A protein surface that mixes exposed backbone, greasy side chains and charged groups poses a problem of compensation: whatever a partner covers must be repaid for the water it loses. The DUF403 domain-containing protein of Desulfovibrio legallii presented such a surface, with a short strand lying near a helical face, to an 88-residue minibinder. None of these binders was made or assayed; all structures and binding effects were computed.

Target sequence: MTLLLSTAGDLYWLGRYMQRTERLYGRFFGPQAVNAAACVRAMGLRADPADLDETMRAKELSALFERVNDNVQTVRGVIDQDAYDLFNTVNRLRQAGSQRAACFQLQACQRAMQSQEPLVSLFWQLGDAVETLDNHIRFGDSHAGQFRQLAMATTGLPSGTAWDQLKQPAQAMVFTLDVQLFYRWLDRLNELFEDGV

Starting binder sequence: MSEREVRAPGAGGSPRERRRAERRQRQLLADRETFYDIYAQFLDDGGNSPEALASALRAALRLARRSPFPRDILQLVAAMLAAVRARQ

Predicted complex (target, then binder):
Amino acid sequence: MTLLLSTAGDLYWLGRYMQRTERLYGRFFGPQAVNAAACVRAMGLRADPADLDETMRAKELSALFERVNDNVQTVRGVIDQDAYDLFNTVNRLRQAGSQRAACFQLQACQRAMQSQEPLVSLFWQLGDAVETLDNHIRFGDSHAGQFRQLAMATTGLPSGTAWDQLKQPAQAMVFTLDVQLFYRWLDRLNELFEDGV
Amino acid sequence: MSEREVRAPGAGGSPRERRRAERRQRQLLADRETFYDIYAQFLDDGGNSPEALASALRAALRLARRSPFPRDILQLVAAMLAAVRARQ
Repeated sequence: MTLLLSTAGDLYWLGRYMQRTERLYGRFFGPQAVNAAACVRAMGLRADPADLDETMRAKELSALFERVNDNVQTVRGVIDQDAYDLFNTVNRLRQAGSQRAACFQLQACQRAMQSQEPLVSLFWQLGDAVETLDNHIRFGDSHAGQFRQLAMATTGLPSGTAWDQLKQPAQAMVFTLDVQLFYRWLDRLNELFEDGV
Repeated sequence: MSEREVRAPGAGGSPRERRRAERRQRQLLADRETFYDIYAQFLDDGGNSPEALASALRAALRLARRSPFPRDILQLVAAMLAAVRARQ
């Protein structure tokens, strides 16, 4: 299989936004809920924490669901029909007014994305792993397991290409847990997606 | 503007070559996961104990002996040892 670089980037951001949506929902309403100021700071929300009522929380989640849908549409040609149908159900549930049900449905979408063509699942999982690690770091949560998952997600990146330079640093960070190196590594990853101007 | 492509291992090869590449990737992932489990056990055993380190090293070297990817496993061992040394 061969992917356009732009499609690989869209799959990566689909993984990022799906995970970000699930995490933001959990931070607003789940058992891991935190105060509004922590959410605004850690998730990069533009809302004033004093104004983060249920209406504003729903608006923030709606924006993330829109990002998910946008990326699903751009990658629909490389994901299977069953996965695409699951994403359509997310939008139907959201339009029916239940963000809770839509967020729960995202879990089925996540499972479906893990079983796509290997290169499709690879870039999706890379985005998922990056977002998860970033979220744990930003909320001050334990992140050793998330460095491990990041290193595993980089294993399938094409050898003998520019992607190869991401593999060894990700492996090393499993042992050092070096947050500054993670963000430098992430800058390099972003540069690889931006190549092609 | 030009747009670059990303190719899977074994892309452009025969179906047999693609299957071989996929099997090799699965085995590499499995061996790396086994190593990370050894490292997790090392940390659970205290992470500073000479006995825990010796146990982890023995397990990692057994993995490297049976793995088709011994260089990858030994690189992980070296990274682990560097991290342990840096903490002391």

The binder's strand paired with the target's N-terminal strand, while its first and third helices lay across the helical face. Each mutant was built on the incumbent, the best binder so far, and compared with it.

The first mutant combined p.Arg4Trp and p.Arg7Leu. Loop residue Arg4 had formed a salt bridge with target Asp195, and strand residue Arg7 had touched target Thr2. Benchmarked against the starting design, it ranked lower for predicted binding. Trp4 kept the backbone hydrogen bond to target Leu5 but traded the bridge for contact with Gly196 and Val197, while Leu7 still met Thr2. Neighbouring strand contacts faded, so looser packing may have contributed.

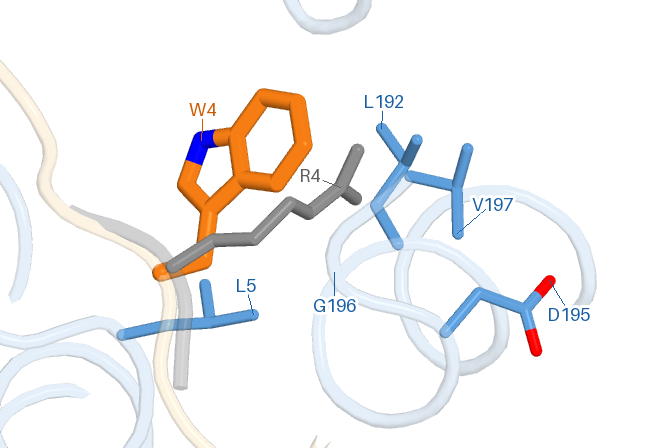
The p.Arg4Trp site near target Leu5, Asp195, Gly196 and Val197, with the old side chain gray, the new orange and target residues blue. Dashes in these pictures mark polar contacts in a single prediction; the text goes by what most predictions agree on, which may be fewer bonds.

The mutation p.Phe35Arg replaced a first-helix ring that rested on target Phe175. The mutant showed greatly reduced binding in the model. No reliable complex emerged, probably because a charged group was a poor substitute for aromatic packing.

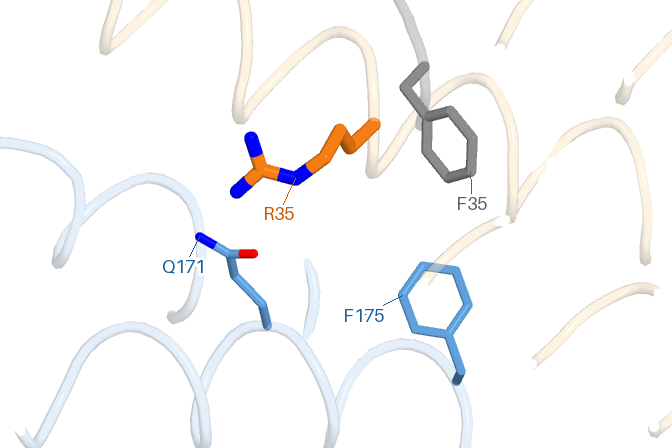
The p.Phe35Arg mutation overlaid on the earlier pose, with target Gln171 and Phe175.

Next came p.Ala11Tyr, p.Tyr36Lys and p.Ala79Tyr. Ala11 had grazed target Met1, Tyr36 had lain against target Arg148, Ala151, Met152 and Val174, and Ala79 had met target Phe175. Against the incumbent, the trio likely lost heavily on predicted binding. Its placement was uncertain; lysine in a largely nonpolar niche beside an arginine was one plausible cause.

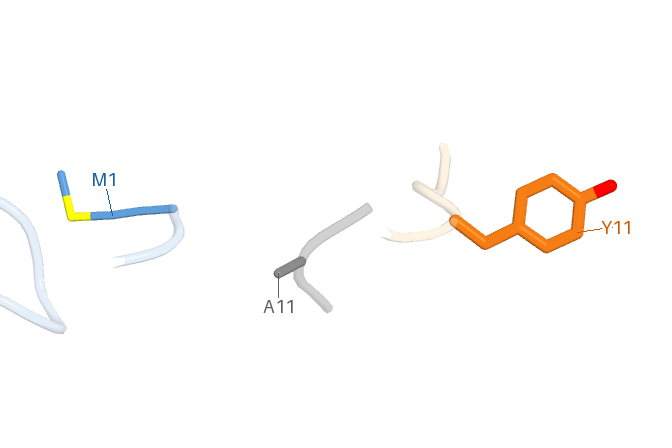
The p.Ala11Tyr mutation overlaid on the earlier pose, with target Met1.

On its own, p.Ala79Leu enlarged the third-helix alanine facing target Phe175. Predicted binding improved, and this mutant became the incumbent. Leu79 also reached target Gln171 and Ala172, apparently filling space that a methyl group had left open.

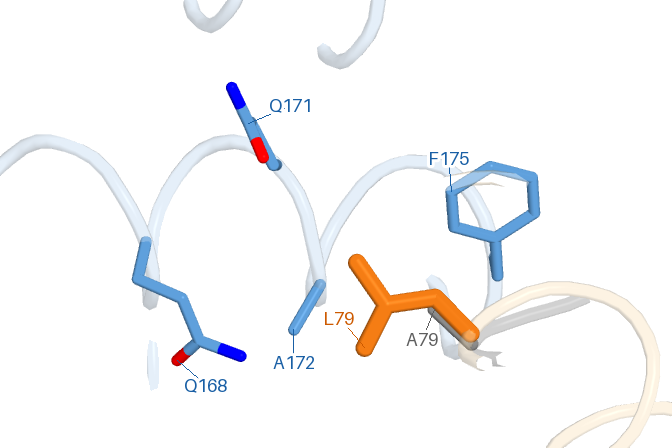
The p.Ala79Leu site with target Gln168, Gln171, Ala172 and Phe175.

The mutation p.Ala11Trp altered a loop residue that skimmed target Met1 and Thr2. Computed binding afterwards was much weaker. No dependable pose was found, suggesting that the loop could not accommodate a large ring, as may also have been true of tyrosine.

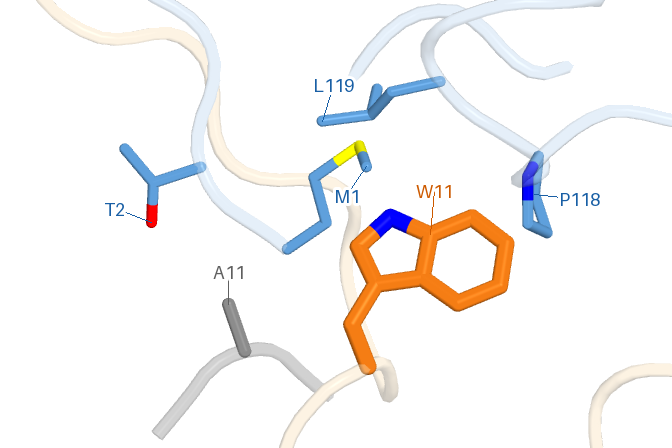
The p.Ala11Trp site with target Met1, Thr2, Pro118 and Leu119.

In the first helix, p.Leu28Phe, p.Glu33Ile and p.Asp37Asn came together. Leu28 had touched target Thr155, and both acids had paired with target Arg148. Beside the incumbent, the mutant ranked lower for predicted binding. Phe28 still met Thr155 and Ile33 retained contact with target Met152, but Asn37 found no lasting partner. Depriving Arg148 of these counter-charges was a likely cost.

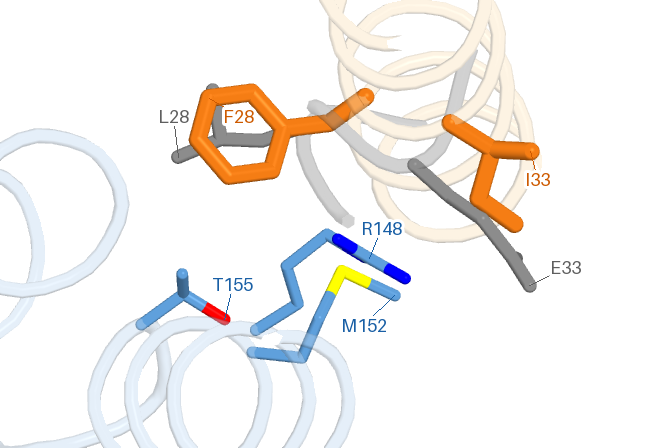
The p.Glu33Ile and p.Leu28Phe sites with target Arg148, Met152 and Thr155.

The mutations p.Arg4Ile, p.Leu28Val and p.Ala83Pro changed residues touching target Leu5, Thr155 and Phe175, respectively. The mutant showed sharply reduced predicted binding. It could not be placed with confidence. Proline, lacking an amide hydrogen, may have disrupted the third helix, though its effect was not isolated.

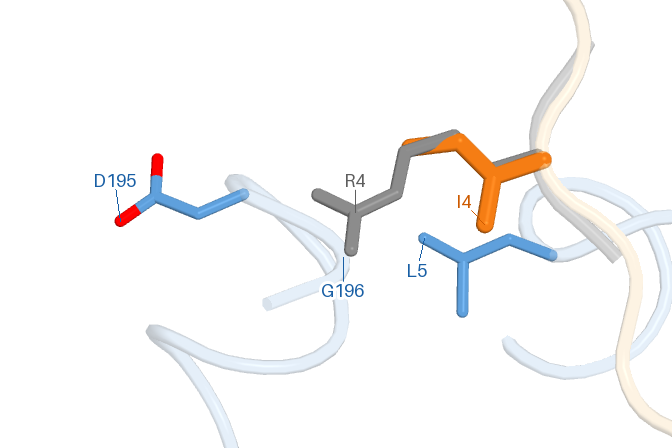
The p.Arg4Ile site with target Leu5, Asp195 and Gly196.

Another mutant paired p.Glu33Phe with p.Leu79Tyr, replacing a salt-bridge partner of target Arg148 and the leucine beside target Phe175. By prediction, it likely lost to the incumbent on binding. Tyr79 kept the leucine's contacts and added a hydrogen bond to the backbone of target Gln168. Phe33 touched only target Met152, however, and binder Asp37 also let go of Arg148, again implicating lost charge pairing.

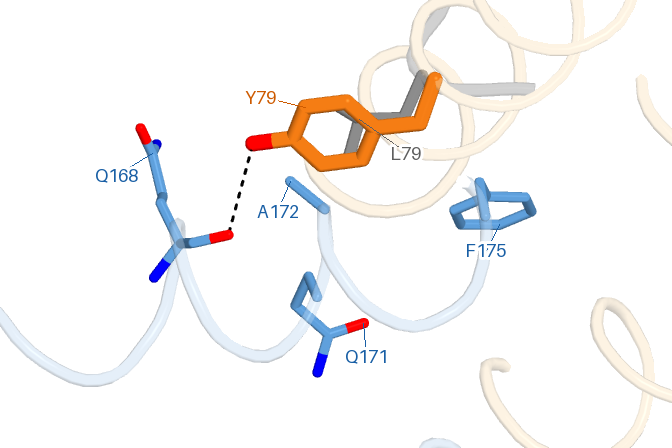
The p.Leu79Tyr site with target Gln168, Gln171, Ala172 and Phe175.

The mutation p.Arg4Asn shortened a residue that, in this incumbent, touched and hydrogen-bonded to target Leu5. Modelled binding was essentially unchanged, and the incumbent stayed. Asn4 preserved the backbone bond, which seemingly mattered more than the arginine side chain.

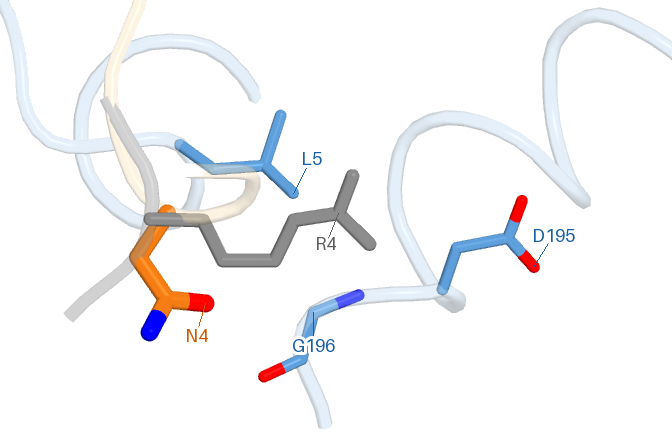
The p.Arg4Asn site with target Leu5, Asp195 and Gly196.

With p.Met1Tyr and p.Glu5Arg, the changes fell on a terminus brushing target Asp195 and a strand residue against target Thr2. Predicted binding was about the same, and neither was kept. Tyr1 made no persistent contact, while Arg5 extended to target Leu3 and Leu4 without evident net benefit.

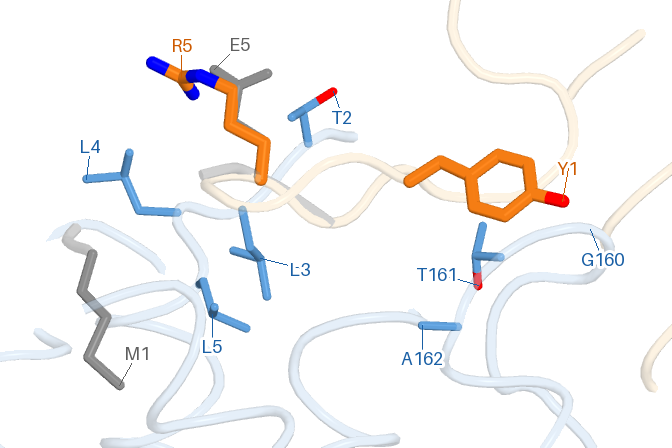
The p.Glu5Arg and p.Met1Tyr sites with target Thr2, Leu3, Leu4 and Leu5.

The combination p.Leu29Val, p.Tyr36Phe and p.Met80Phe involved both contacting helices. Leu29 had touched target Met152 and Thr155, Tyr36 target Arg148, Met152 and Val174, and Met80 target Phe175. Benchmarked against the incumbent, the mutant ranked higher for predicted binding and replaced it. Val29 and Phe80 kept their predecessors' partners, Phe36 added target Ala151 and Phe175, and binder Gln75 hydrogen-bonded to target Gln168. A snugger nonpolar cluster was a reasonable explanation, with the credit undivided.

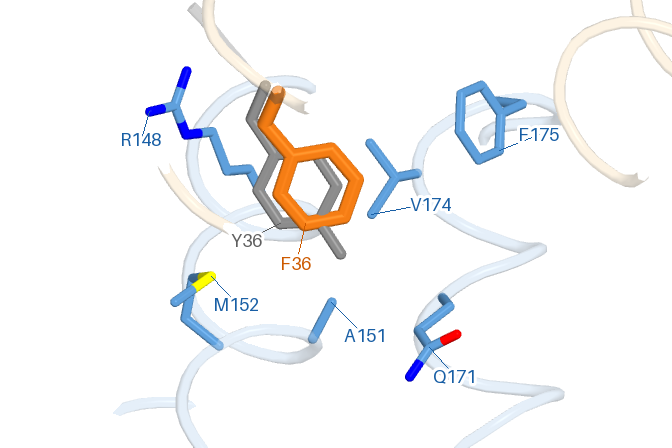
The p.Tyr36Phe site with target Arg148, Ala151, Met152, Val174 and Phe175.

The pair p.Ala8Gly and p.Val29Ala trimmed side chains touching target Met1 and Leu119, and target Met152 and Thr155, respectively. The mutant showed roughly unchanged computed binding and was set aside. Gly8 held its backbone bond to target Met1 and Ala29 only grazed its partners, so the lost packing appeared dispensable.

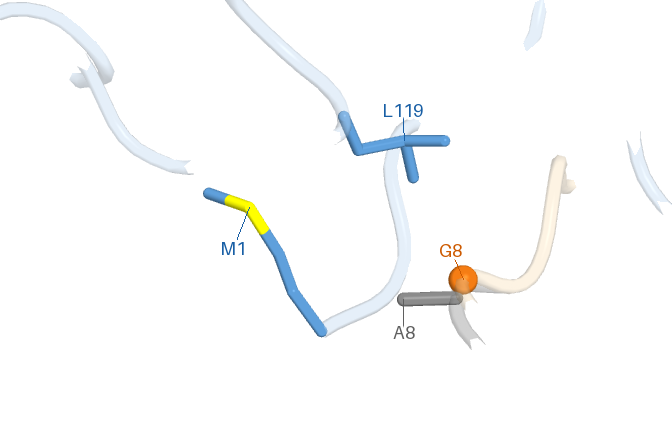
The p.Ala8Gly site with target Met1 and Leu119.

Then p.Glu5Asp shortened the acid beside target Thr2, while p.Phe36Tyr restored a hydroxyl to the ring between target Met152 and Phe175. Against the incumbent, the mutant likely lost by a wide margin on predicted binding. Both residues kept their partners, and although binder Gln75 left target Gln168, the contacts hardly explained so large a drop. Aspartate's poor strand propensity or the cost of burying a hydroxyl could have contributed.

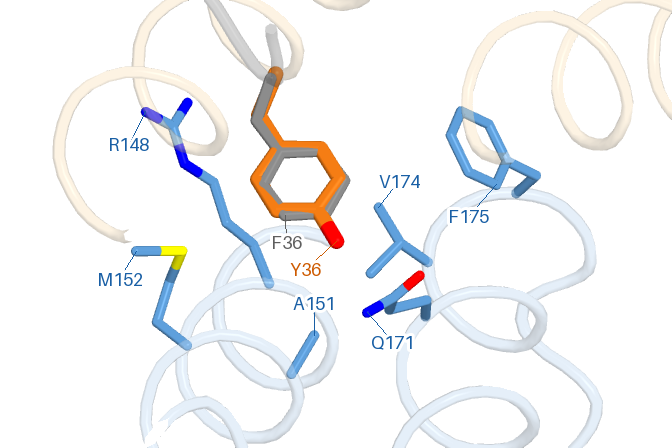
The p.Phe36Tyr site with target Arg148, Ala151, Met152, Val174 and Phe175.

The mutations p.Arg7His and p.Leu76Phe replaced a strand residue on target Thr2 and a third-helix leucine against target Gln171 and Phe175. Predicted binding was severely impaired. No trustworthy arrangement resulted; another ring may have crowded the cluster around Phe175, though the histidine could not be excluded.

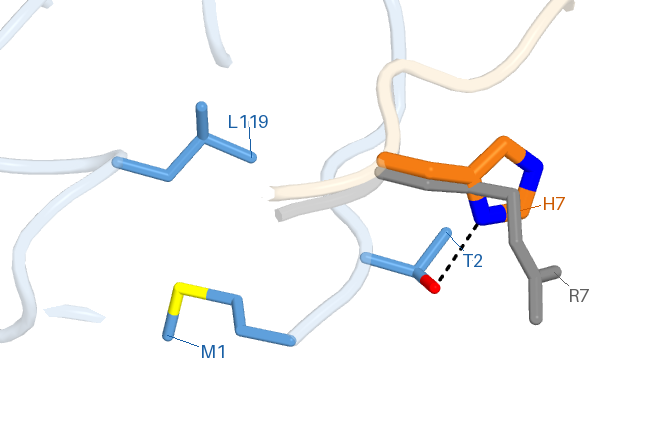
The p.Arg7His site with target Met1, Thr2 and Leu119.

Together, p.Glu3Arg and p.Glu5Val removed acids that grazed target Leu5 and rested on target Thr2, respectively. Expected binding remained about the same, leaving the incumbent in place. Arg3 had no stable partner, and Val5 added target Leu4. Binder Gln75 again left target Gln168, suggesting that this contact was not decisive.

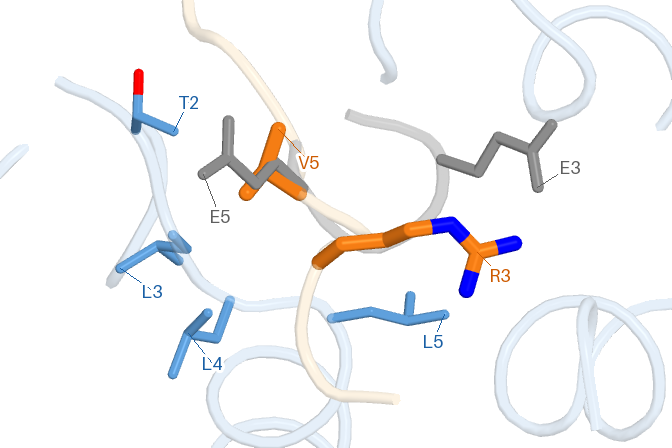
The p.Glu5Val and p.Glu3Arg sites with target Thr2, Leu3, Leu4 and Leu5.

The pair p.Arg32Ala and p.Leu79Ser shrank an arginine that touched target Met152 and hydrogen-bonded to target Thr155, and the leucine spanning target Gln171, Ala172 and Phe175. The mutant ranked far below the incumbent for predicted binding. Its pose was unresolved. Serine presumably surrendered the packing that leucine had supplied, and alanine may have added to the loss.

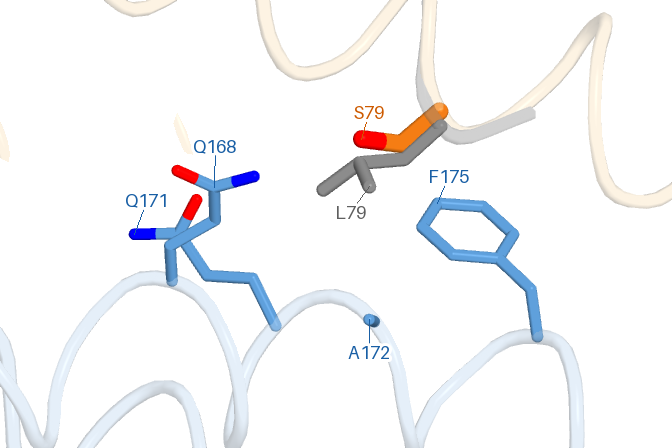
The p.Leu79Ser mutation overlaid on the earlier pose, with target Gln168, Gln171, Ala172 and Phe175.

In p.Glu5Val with p.Arg32Val, valines replaced the glutamate on target Thr2 and that same arginine. The mutant showed improved predicted binding and became the incumbent. Val5 again reached target Leu4, while Val32 touched Thr155 without a hydrogen bond. Since Val5 had earlier featured in a tie, compact nonpolar packing at position 32 was the likelier contributor, though it was never tested alone.

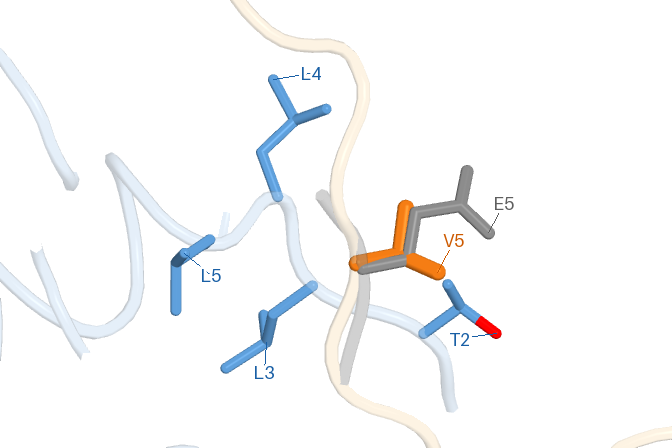
The p.Glu5Val site with target Thr2, Leu3, Leu4 and Leu5.

The set p.Val5Glu, p.Val29Leu and p.Glu33Gln altered residues touching target Thr2 and Leu4, target Thr155, and target Arg148 and Met152, respectively. Against the incumbent, it likely tied on predicted binding and was not retained. Glu5 lost Leu4, Leu29 regained Met152, and Gln33 gave up its salt bridge. Binder Asp37 perhaps sufficed to balance Arg148.

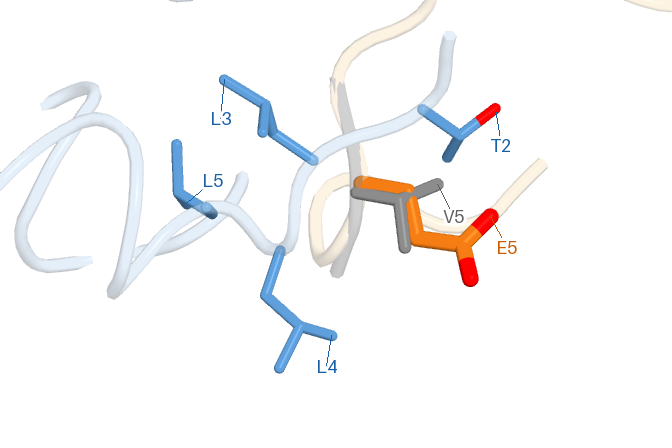
The p.Val5Glu site with target Thr2, Leu3, Leu4 and Leu5.

The best design overall therefore carried p.Glu5Val, p.Leu29Val, p.Arg32Val, p.Tyr36Phe, p.Ala79Leu and p.Met80Phe. Its interface was modelled with confidence, and its predicted binding far exceeded that of the start.

Final binder sequence: MSERVVRAPGAGGSPRERRRAERRQRQLVADVETFFDIYAQFLDDGGNSPEALASALRAALRLARRSPFPRDILQLVALFLAAVRARQ

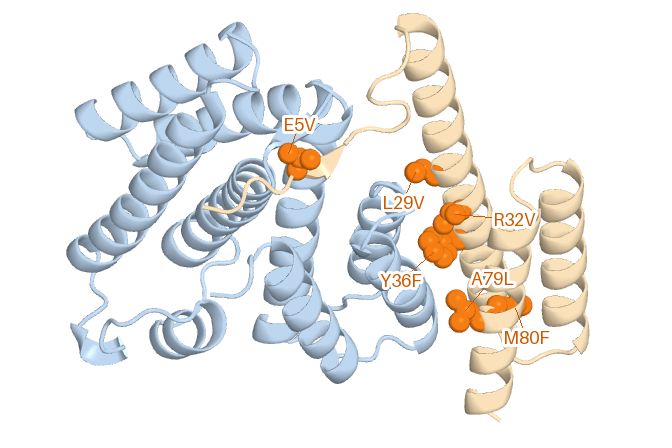
The final complex, with the target pale blue, the binder pale orange and side chains differing from the start as orange spheres.

The predictions favored a nonpolar collar around target Phe175, built from aromatic residues at binder positions 35, 36, 39 and 80, leucines at 76 and 79, and alanine at 83. Leucine at 79 was the only gain traced to a single mutation. Nearby, they favored a compact valine at binder position 32 against target Thr155, and at least one acid, from positions 33 and 37, facing target Arg148.

Along the strand, the favored designs kept backbone hydrogen bonds from binder positions 4, 6 and 8, with Val6 seated among target Leu5, Leu119, Phe123, Pro158 and Trp163. Binder positions 1, 3, 5 and 29 accepted some variety. The clearest things to avoid were arginine at 35 and a bulky ring at 11. On the less certain evidence of combined mutations, the predictions also disfavored aspartate at 5, lysine or tyrosine at 36, phenylalanine at 76, serine at 79 and proline at 83.